Designing a nanobody against a Frankiaceae plasmid stabilization system protein

Target, the plasmid stabilization system protein from Frankiaceae: MARYTIRWVTYAEQQRDTLPSESRHDLEALLNRLINDPRRQGTYDKRTELWRTVFGYGLLTYSIEDRWVTITVLRATWIG

Starting nanobody binder, numbered sequentially along the chain: QVQLVEYGGGSVQAGGYLRLSCVASGSVDSIEVAGWYRQAPGKERELVASILSSGRTRYADSVKGRFTISRDNAKNTVYLQMNSLKPEDTAVYYCAAIIAGNSLSLYWGQGTQVTVSS

This is the structural model for those sequences.
Amino acid sequence: MARYTIRWVTYAEQQRDTLPSESRHDLEALLNRLINDPRRQGTYDKRTELWRTVFGYGLLTYSIEDRWVTITVLRATWIG
Amino acid sequence: QVQLVEYGGGSVQAGGYLRLSCVASGSVDSIEVAGWYRQAPGKERELVASILSSGRTRYADSVKGRFTISRDNAKNTVYLQMNSLKPEDTAVYYCAAIIAGNSLSLYWGQGTQVTVSS
């Protein structure tokens, strides 16, 4: 299995940086799973052609680029 | 698609109680995360309580011991039991949820007014 590199677009980086401490822990656990098997961790949305998954009280939106072995995070929103 | 609708708002005297319901309808497989939020006039929206599918809950300090969030997965419904209500609890209460169905998405309800008079 390929081990993916995670890239953050600026908007998603800003969202990540505002997460409460507990949410950061949940996000780190998810990211460790994503780098190994990003398709197993989330649900593909045909309309947007993006993947989404839950981390604690949050929702991560990401794309997978196999050619570059890269996961791009587009949004990290939370309701907690 | 999915819709969230809040029920149970109204007017009550201080010291009273209300129970809010948030019903998810449409293509709902599971409610992964749900929460209640409130916004008083001139103030920012704030978290009141939230609940995960695991049962883990979180409460704002201002409502701890007075409010209880719960869920009934068979009915796709999330509840907020509000006891010992105070005038400062007056706000529009919103339900929000991350729901799996045709997609995995965040939804907000339109809100229900809670008014607590002294």

Every structure and effect described here comes from a computed assessment of the interface, not from measurement.

1. Problem: What happens when the binder's Leu104, in CDR3, changes to Tyr? Solution: The change is predicted to impair binding. Leucine packs against the target's Arg52, Thr53, Val54 and Leu59. Tyrosine hydrogen-bonds to Asp45 and Arg52 but leaves Thr53 and Val54, suggesting that its polar contacts do not repay the lost packing. The starting design remains the running best.

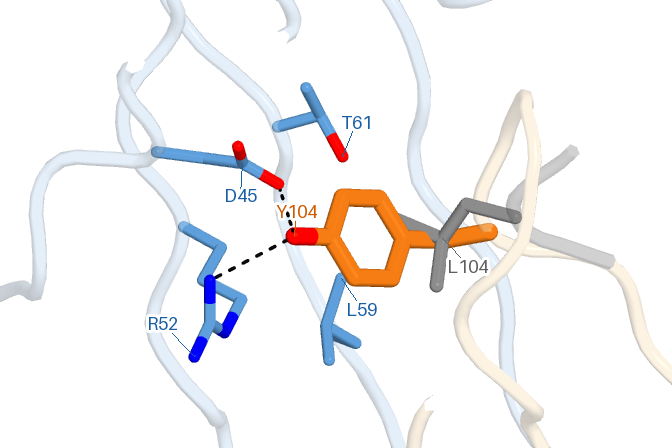
Binder Leu104 to Tyr near target Asp45, Arg52 and Leu59, with the old binder overlaid on the new pose, the old side chain gray, the new one orange and target residues blue. These views use one predicted model apiece and draw its polar contacts as dashes; some don't hold up in repeat predictions, and the text doesn't count them.

2. Problem: And if binder Leu104 changes to Pro? Solution: Predicted affinity decreases. Proline only grazes the target's Leu59 and Arg75, and the backbone hydrogen bond to its Arg52 disappears, as does the bond from binder Tyr37 to target Ile79. Proline's short reach and missing amide hydrogen may both matter. Leucine stays.

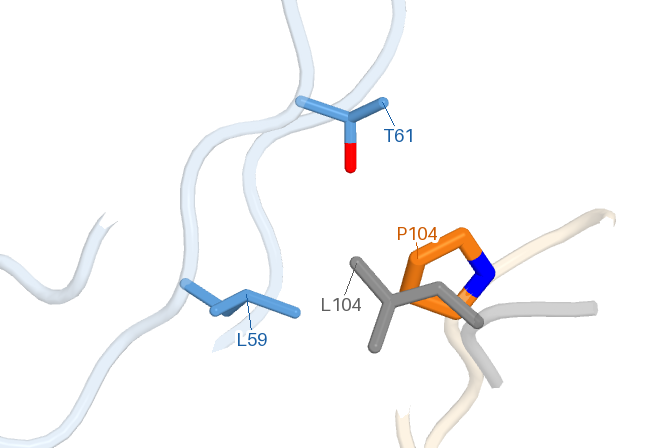
Leu104 to Pro near target Leu59 and Thr61, with the old binder overlaid on the new pose.

3. Problem: What follows from binder Gly35 to Gln, in CDR1? Solution: The modelled interface deteriorates. Glycine hardly meets the target's Ile79, whereas glutamine hydrogen-bonds to its backbone. However, binder Tyr37 and Leu106 stop packing on Ile79, and binder Ile98 leaves target Gly58. The added side chain probably crowds its neighbours, and glycine is retained.

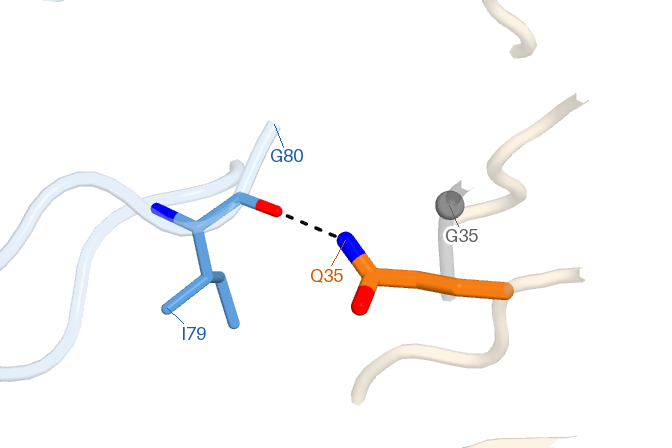
Gly35 to Gln beside target Ile79 and Gly80.

4. Problem: How does the binder fare with Glu32 to Lys in CDR1 and Ser105 to Tyr in CDR3? Solution: The pair is predicted to improve binding. Position 32 rests on the target's Val54 with either charge. Tyr105 trades serine's hydrogen bond to target Arg52 for packing against it, and hydrogen-bonds to target Asp45. An aromatic ring suits arginine's flat end, but neither change is tested alone. Both enter the running best.

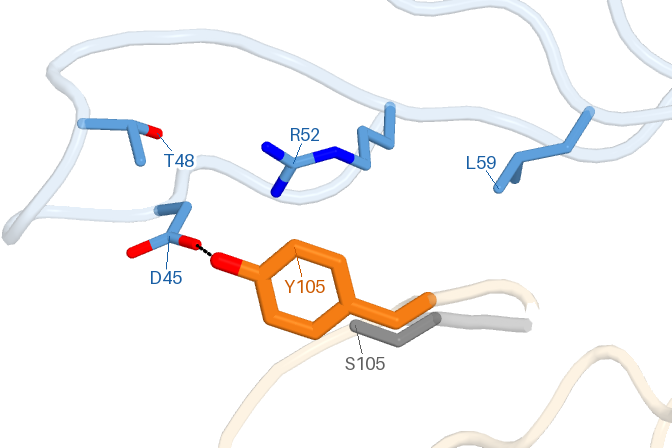
Ser105 to Tyr among target Asp45, Thr48, Arg52 and Leu59.

5. Problem: What does binder Tyr105 to Pro do? Solution: The calculation strongly disfavors it. No reliable pose emerges, so new contacts cannot be described. Proline lacks the ring and hydroxyl that meet the target's Arg52 and Asp45, and it may also distort CDR3. Tyrosine stays.

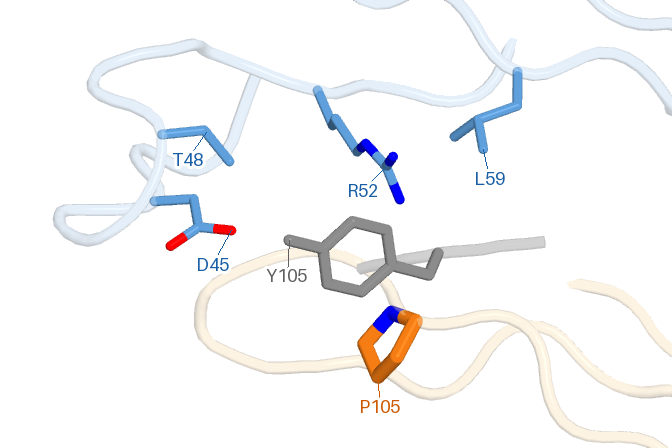
Tyr105 to Pro with target Asp45, Thr48, Arg52 and Leu59.

6. Problem: How does binder Tyr105 to His compare? Solution: Predicted affinity is essentially unchanged. Histidine keeps a hydrogen bond to the target's Asp45 and hydrogen-bonds to Arg52 instead of packing on it. Either polar ring seems to suit this charged patch. The running best keeps tyrosine.

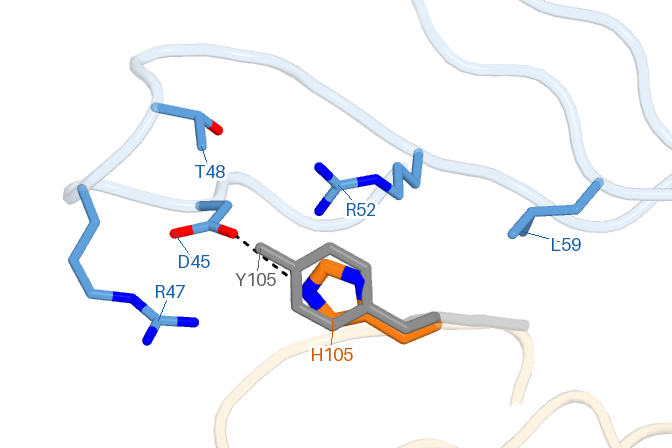
Tyr105 to His near target Asp45, Arg47 and Arg52.

7. Problem: What is the effect of binder Leu106 to Phe, in CDR3? Solution: The modelled interface improves. Leucine packs only on the target's Ile79, while phenylalanine also covers Thr77 and Trp78 in the strand before it. The broader contact apparently outweighs two losses at Ile79, the hydrogen bond from binder Tyr37 and packing from binder Ile98. Phe106 joins the running best.

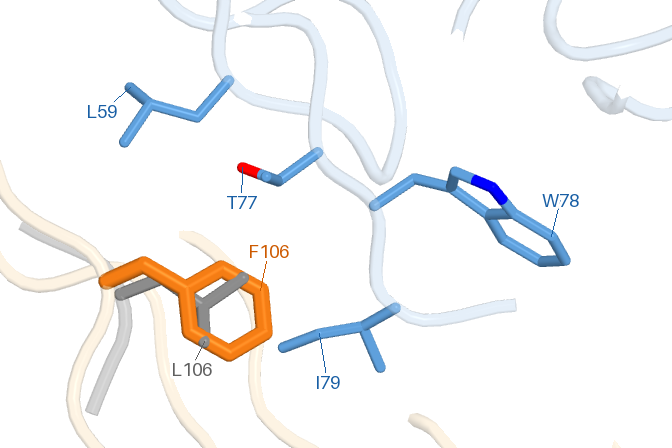
Leu106 to Phe beside target Thr77, Trp78 and Ile79.

8. Problem: What comes of binder Leu52 to Ile, in CDR2? Solution: The calculation shows no clear preference. These similarly sized hydrophobic side chains both lie against Tyr57 in a target loop. Binder Arg56 gains a backbone hydrogen bond to that tyrosine, without evident benefit. Leucine is kept.

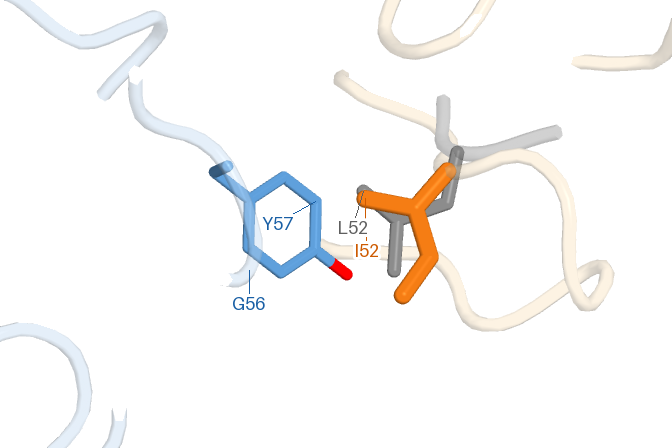
Leu52 to Ile beside target Gly56 and Tyr57.

9. Problem: What if the binder's CDR3 takes both Ile98 to Phe and Leu104 to Gln? Solution: Predicted affinity decreases sharply, and the model finds no trustworthy pose. In the running best, Ile98 packs on the target's Gly58 and Leu59, and Leu104 spans Thr43, Arg52, Thr53, Val54 and Leu59. Extra bulk at one position or polarity at the other could be responsible. Neither change is kept.

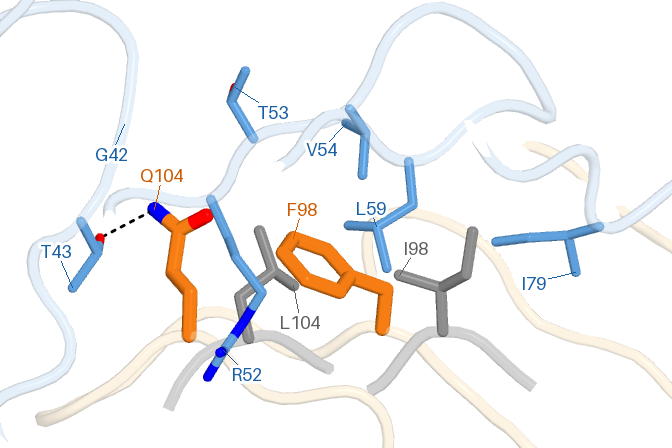
Ile98 to Phe and Leu104 to Gln with target Arg52, Val54, Leu59 and Ile79.

10. Problem: How does the interface respond to binder Phe106 to Trp? Solution: The change is expected to reduce affinity greatly. Tryptophan still packs on the target's Trp78 and Ile79, adds Leu59, and hydrogen-bonds to Thr77 instead of packing on it. Binder Tyr37, Leu47 and Arg56 gain contacts too. The contacts do not explain the result, though the larger ring may fit with strain. Phenylalanine stays.

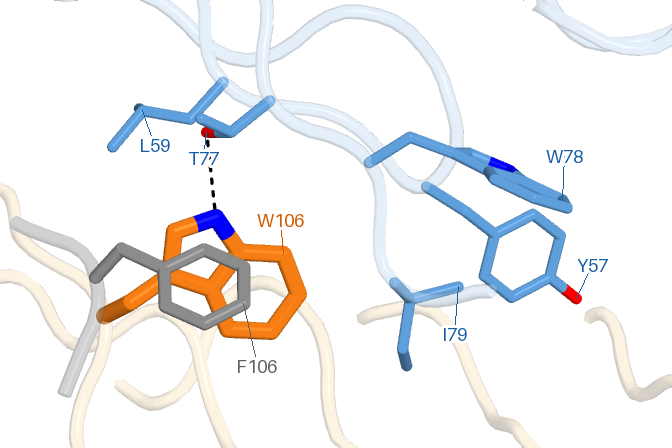
Phe106 to Trp among target Leu59, Thr77, Trp78 and Ile79.

11. Problem: What about binder Leu52 to Trp? Solution: It is heavily disfavored by the calculation. Both residues pack on the target's Tyr57, so the contacts offer no explanation. Since isoleucine is tolerated here, tryptophan may simply be too large. Leucine remains.

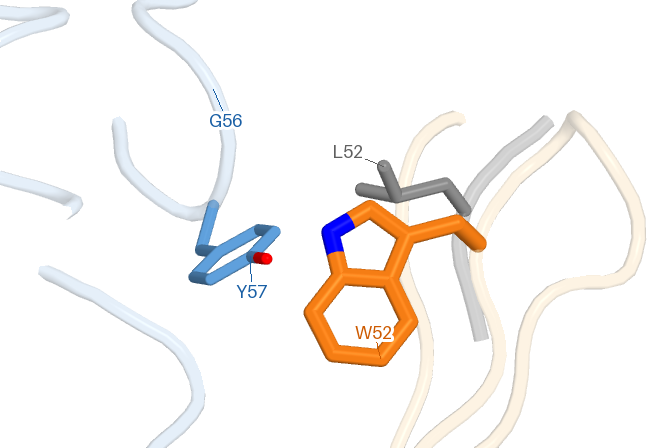
Leu52 to Trp beside target Gly56 and Tyr57.

12. Problem: What results from binder Val33 to Leu in CDR1 with Arg56 to Tyr in CDR2? Solution: The modelled interface deteriorates markedly. Leu33 retains valine's partners, target Tyr57 and Ile79, and binder Tyr37 regains its bond to Ile79. Tyr56 packs on target Tyr57 but cannot form arginine's salt bridge to Glu22 in a target helix. That loss is a plausible cause, although Leu33 may contribute. Both changes are dropped.

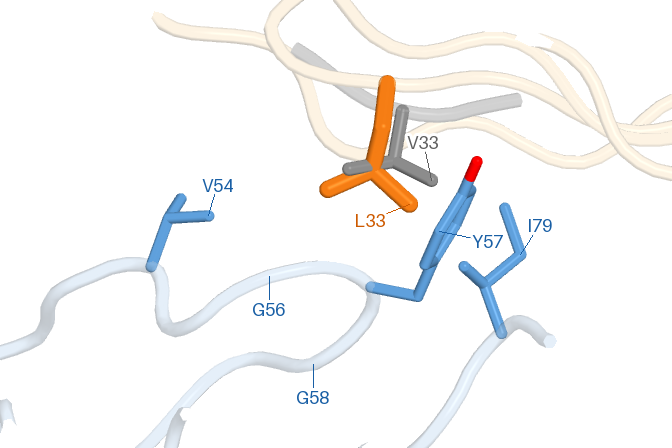
Val33 to Leu near target Tyr57 and Ile79.

13. Problem: What happens with binder Leu104 to Ala? Solution: This change is expected to reduce affinity. Alanine's methyl group only brushes the target's Arg52, Val54 and Leu59, and no longer reaches Thr43 or Thr53. Leucine's reach across these strands appears to matter, and it stays.

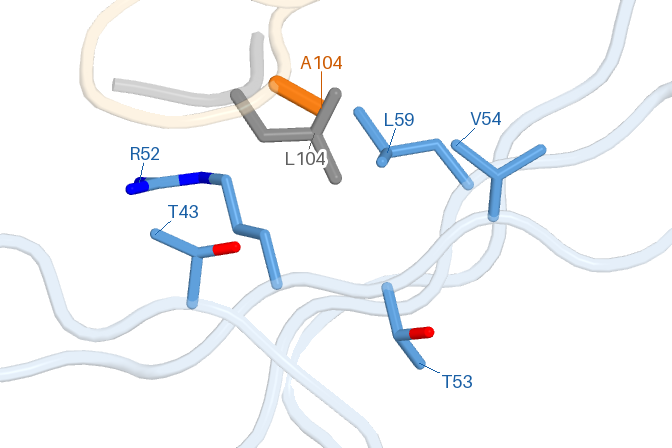
Leu104 to Ala facing target Thr43, Arg52, Thr53, Val54 and Leu59.

14. Problem: How do binder Arg56 to Lys and, in CDR3, Ser103 to Ile fare together? Solution: Predicted affinity increases. Lysine preserves the salt bridge to the target's Glu22. Isoleucine packs against target Asp45, which serine scarcely reaches, and binder Leu104 recovers its backbone hydrogen bond to target Arg52. CDR3 may sit more snugly, but the two contributions cannot be separated. Both changes pass into the running best.

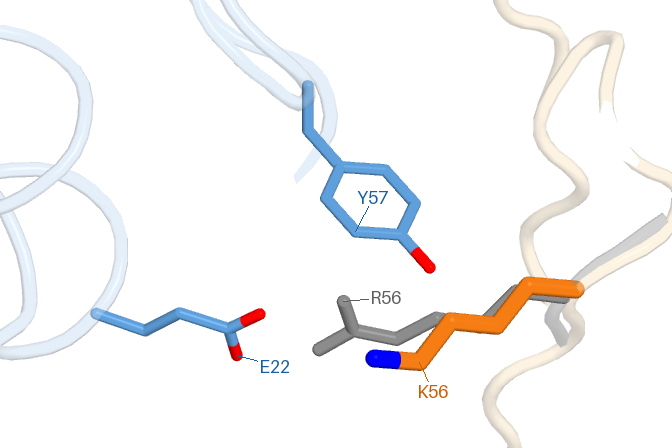
Arg56 to Lys with target Glu22 and Tyr57.

15. Problem: What follows from binder Leu52 to Phe with Phe106 to Leu? Solution: The pair is predicted to impair binding severely. Phe52 adds the target's Gly56 to its Tyr57 contact, and binder Tyr37 bonds to target Ile79. Leu106, however, gives up packing on target Thr77, Trp78 and Ile79, and only skims Leu59 and Thr77. Undoing trial 7 probably costs something, and bulk at position 52 may add to it. Neither is adopted.

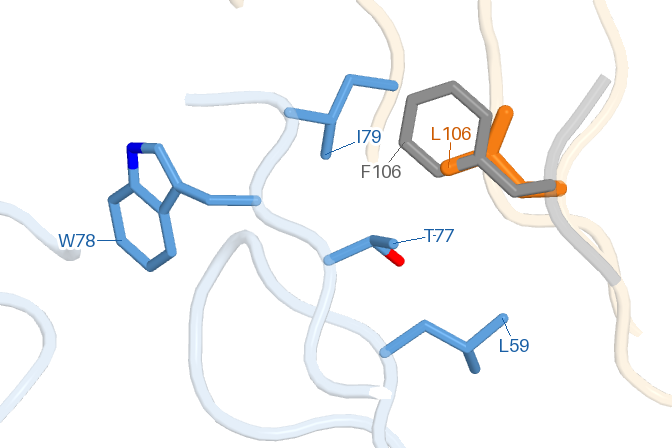
Phe106 to Leu near target Leu59, Thr77, Trp78 and Ile79.

16. Problem: What do binder Val33 to Ile and Leu104 to Asp do in combination? Solution: The calculation disfavors them by a wide margin. Ile33 still meets the target's Tyr57 and Ile79, but Asp104 loses leucine's packing and its backbone bond to target Arg52. Binder Ile98 gains target Ile79, while binder Lys32 and Phe106 leave target Val54 and Trp78, respectively. A short, charged side chain on a partly hydrophobic patch is the likelier cause, though it is not isolated. The running best stands.

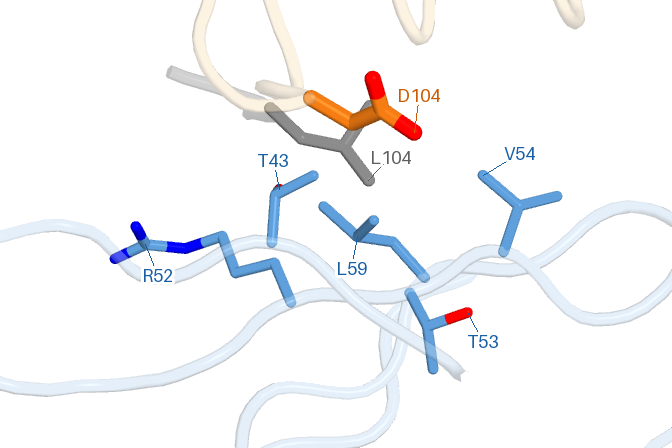
Leu104 to Asp facing target Thr43, Arg52, Val54 and Leu59.

17. Problem: What is the outcome of binder Leu104 to Pro with Phe106 to Leu? Solution: Predicted affinity falls steeply. Pro104 packs on the target's Arg52, Val54 and Leu59 but loses Thr53 and the backbone hydrogen bond. Leu106 holds only target Ile79. New contacts from binder Ile98 to target Ile79 and binder Tyr105 to target Asp45 evidently do not compensate. Trials 2 and 7 suggest that both changes contribute, and neither is kept.

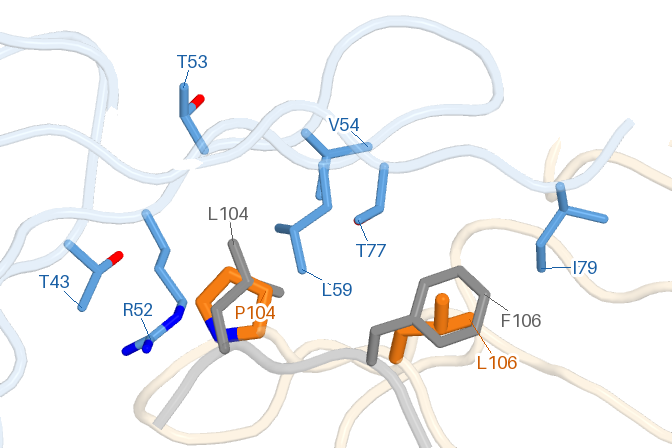
Leu104 to Pro and Phe106 to Leu with target Arg52, Val54, Leu59, Thr77 and Ile79.

18. Problem: How does the binder respond to Ala34 to Val in CDR1 with Ile98 to Leu? Solution: The modelled interface deteriorates greatly. Position 34 hardly contacts the target's Ile79 either way. Leu98 keeps target Leu59 but trades Gly58 for Val54. Binder Phe106 gains target Leu59, while binder Leu104 loses its backbone bond to target Arg52. CDR3 may be displaced, though these modest shifts do not clearly explain so large an effect. Both changes are discarded.

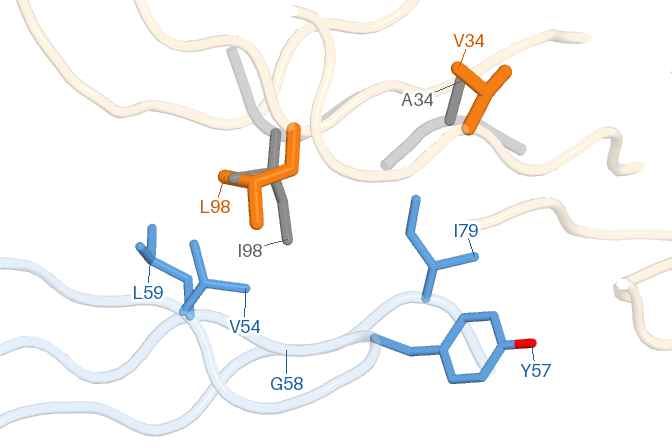
Ala34 to Val and Ile98 to Leu near target Val54, Gly58, Leu59 and Ile79.

19. Problem: What comes of binder Ala96 to Phe and Ile103 to Val, both in CDR3? Solution: They are expected to reduce affinity substantially. Phe96 packs on the target's Ile79, which alanine only grazes, and Val103 stays against target Asp45. Binder Lys56 gains a backbone bond to target Tyr57, but binder Tyr37 loses its bond to the backbone of target Gly80, and binder Phe106 leaves target Trp78. The new ring may crowd the target's C-terminus, although Val103 could share the blame. Neither is carried forward.

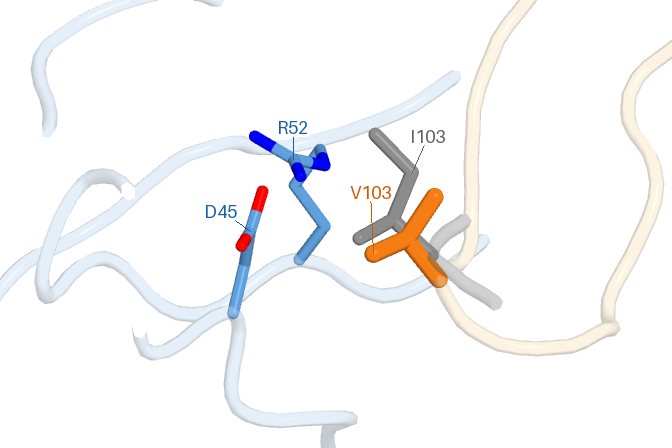
Ile103 to Val beside target Asp45 and Arg52.

The best design overall comes from trial 14 and carries Glu32 to Lys, Arg56 to Lys, Ser103 to Ile, Ser105 to Tyr and Leu106 to Phe. The calculation favors it far above the starting design and models its interface with confidence.

Final binder: QVQLVEYGGGSVQAGGYLRLSCVASGSVDSIKVAGWYRQAPGKERELVASILSSGKTRYADSVKGRFTISRDNAKNTVYLQMNSLKPEDTAVYYCAAIIAGNILYFYWGQGTQVTVSS

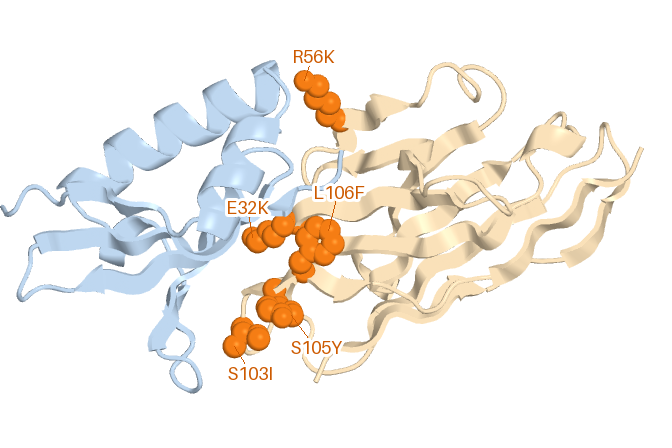
The whole final complex, with the target pale blue, the binder pale orange and side chains that differ from the start as orange spheres.

What does this target want from a binder? The predictions favor a CDR3 that packs closely across its strands. Binder Leu104 covers target Arg52, Thr53, Val54 and Leu59, and is preferred to every replacement tried. At binder position 106, phenylalanine is favored over both leucine and tryptophan against target Thr77, Trp78 and Ile79. Position 105 accepts a polar ring, tyrosine or histidine, near target Arg52 and Asp45. Binder Ile98 rests on target Gly58 and Leu59, and binder Ile103 on target Asp45, though both are changed only in pairs.

Outside CDR3, the predictions favor leucine or isoleucine at binder position 52 against target Tyr57, and appear to favor a positive charge at position 56 facing target Glu22, which binder Arg58 also bridges. Binder Val33 packs on target Tyr57 and Ile79, while framework Tyr37 and Leu47 hold the target's terminal Gly80.

The predictions argue against proline at binder positions 104 and 105, tryptophan at 52 and 106, and probably added bulk at 35 and 96 near target Ile79. They also warn against trading close packing for an extra hydrogen bond.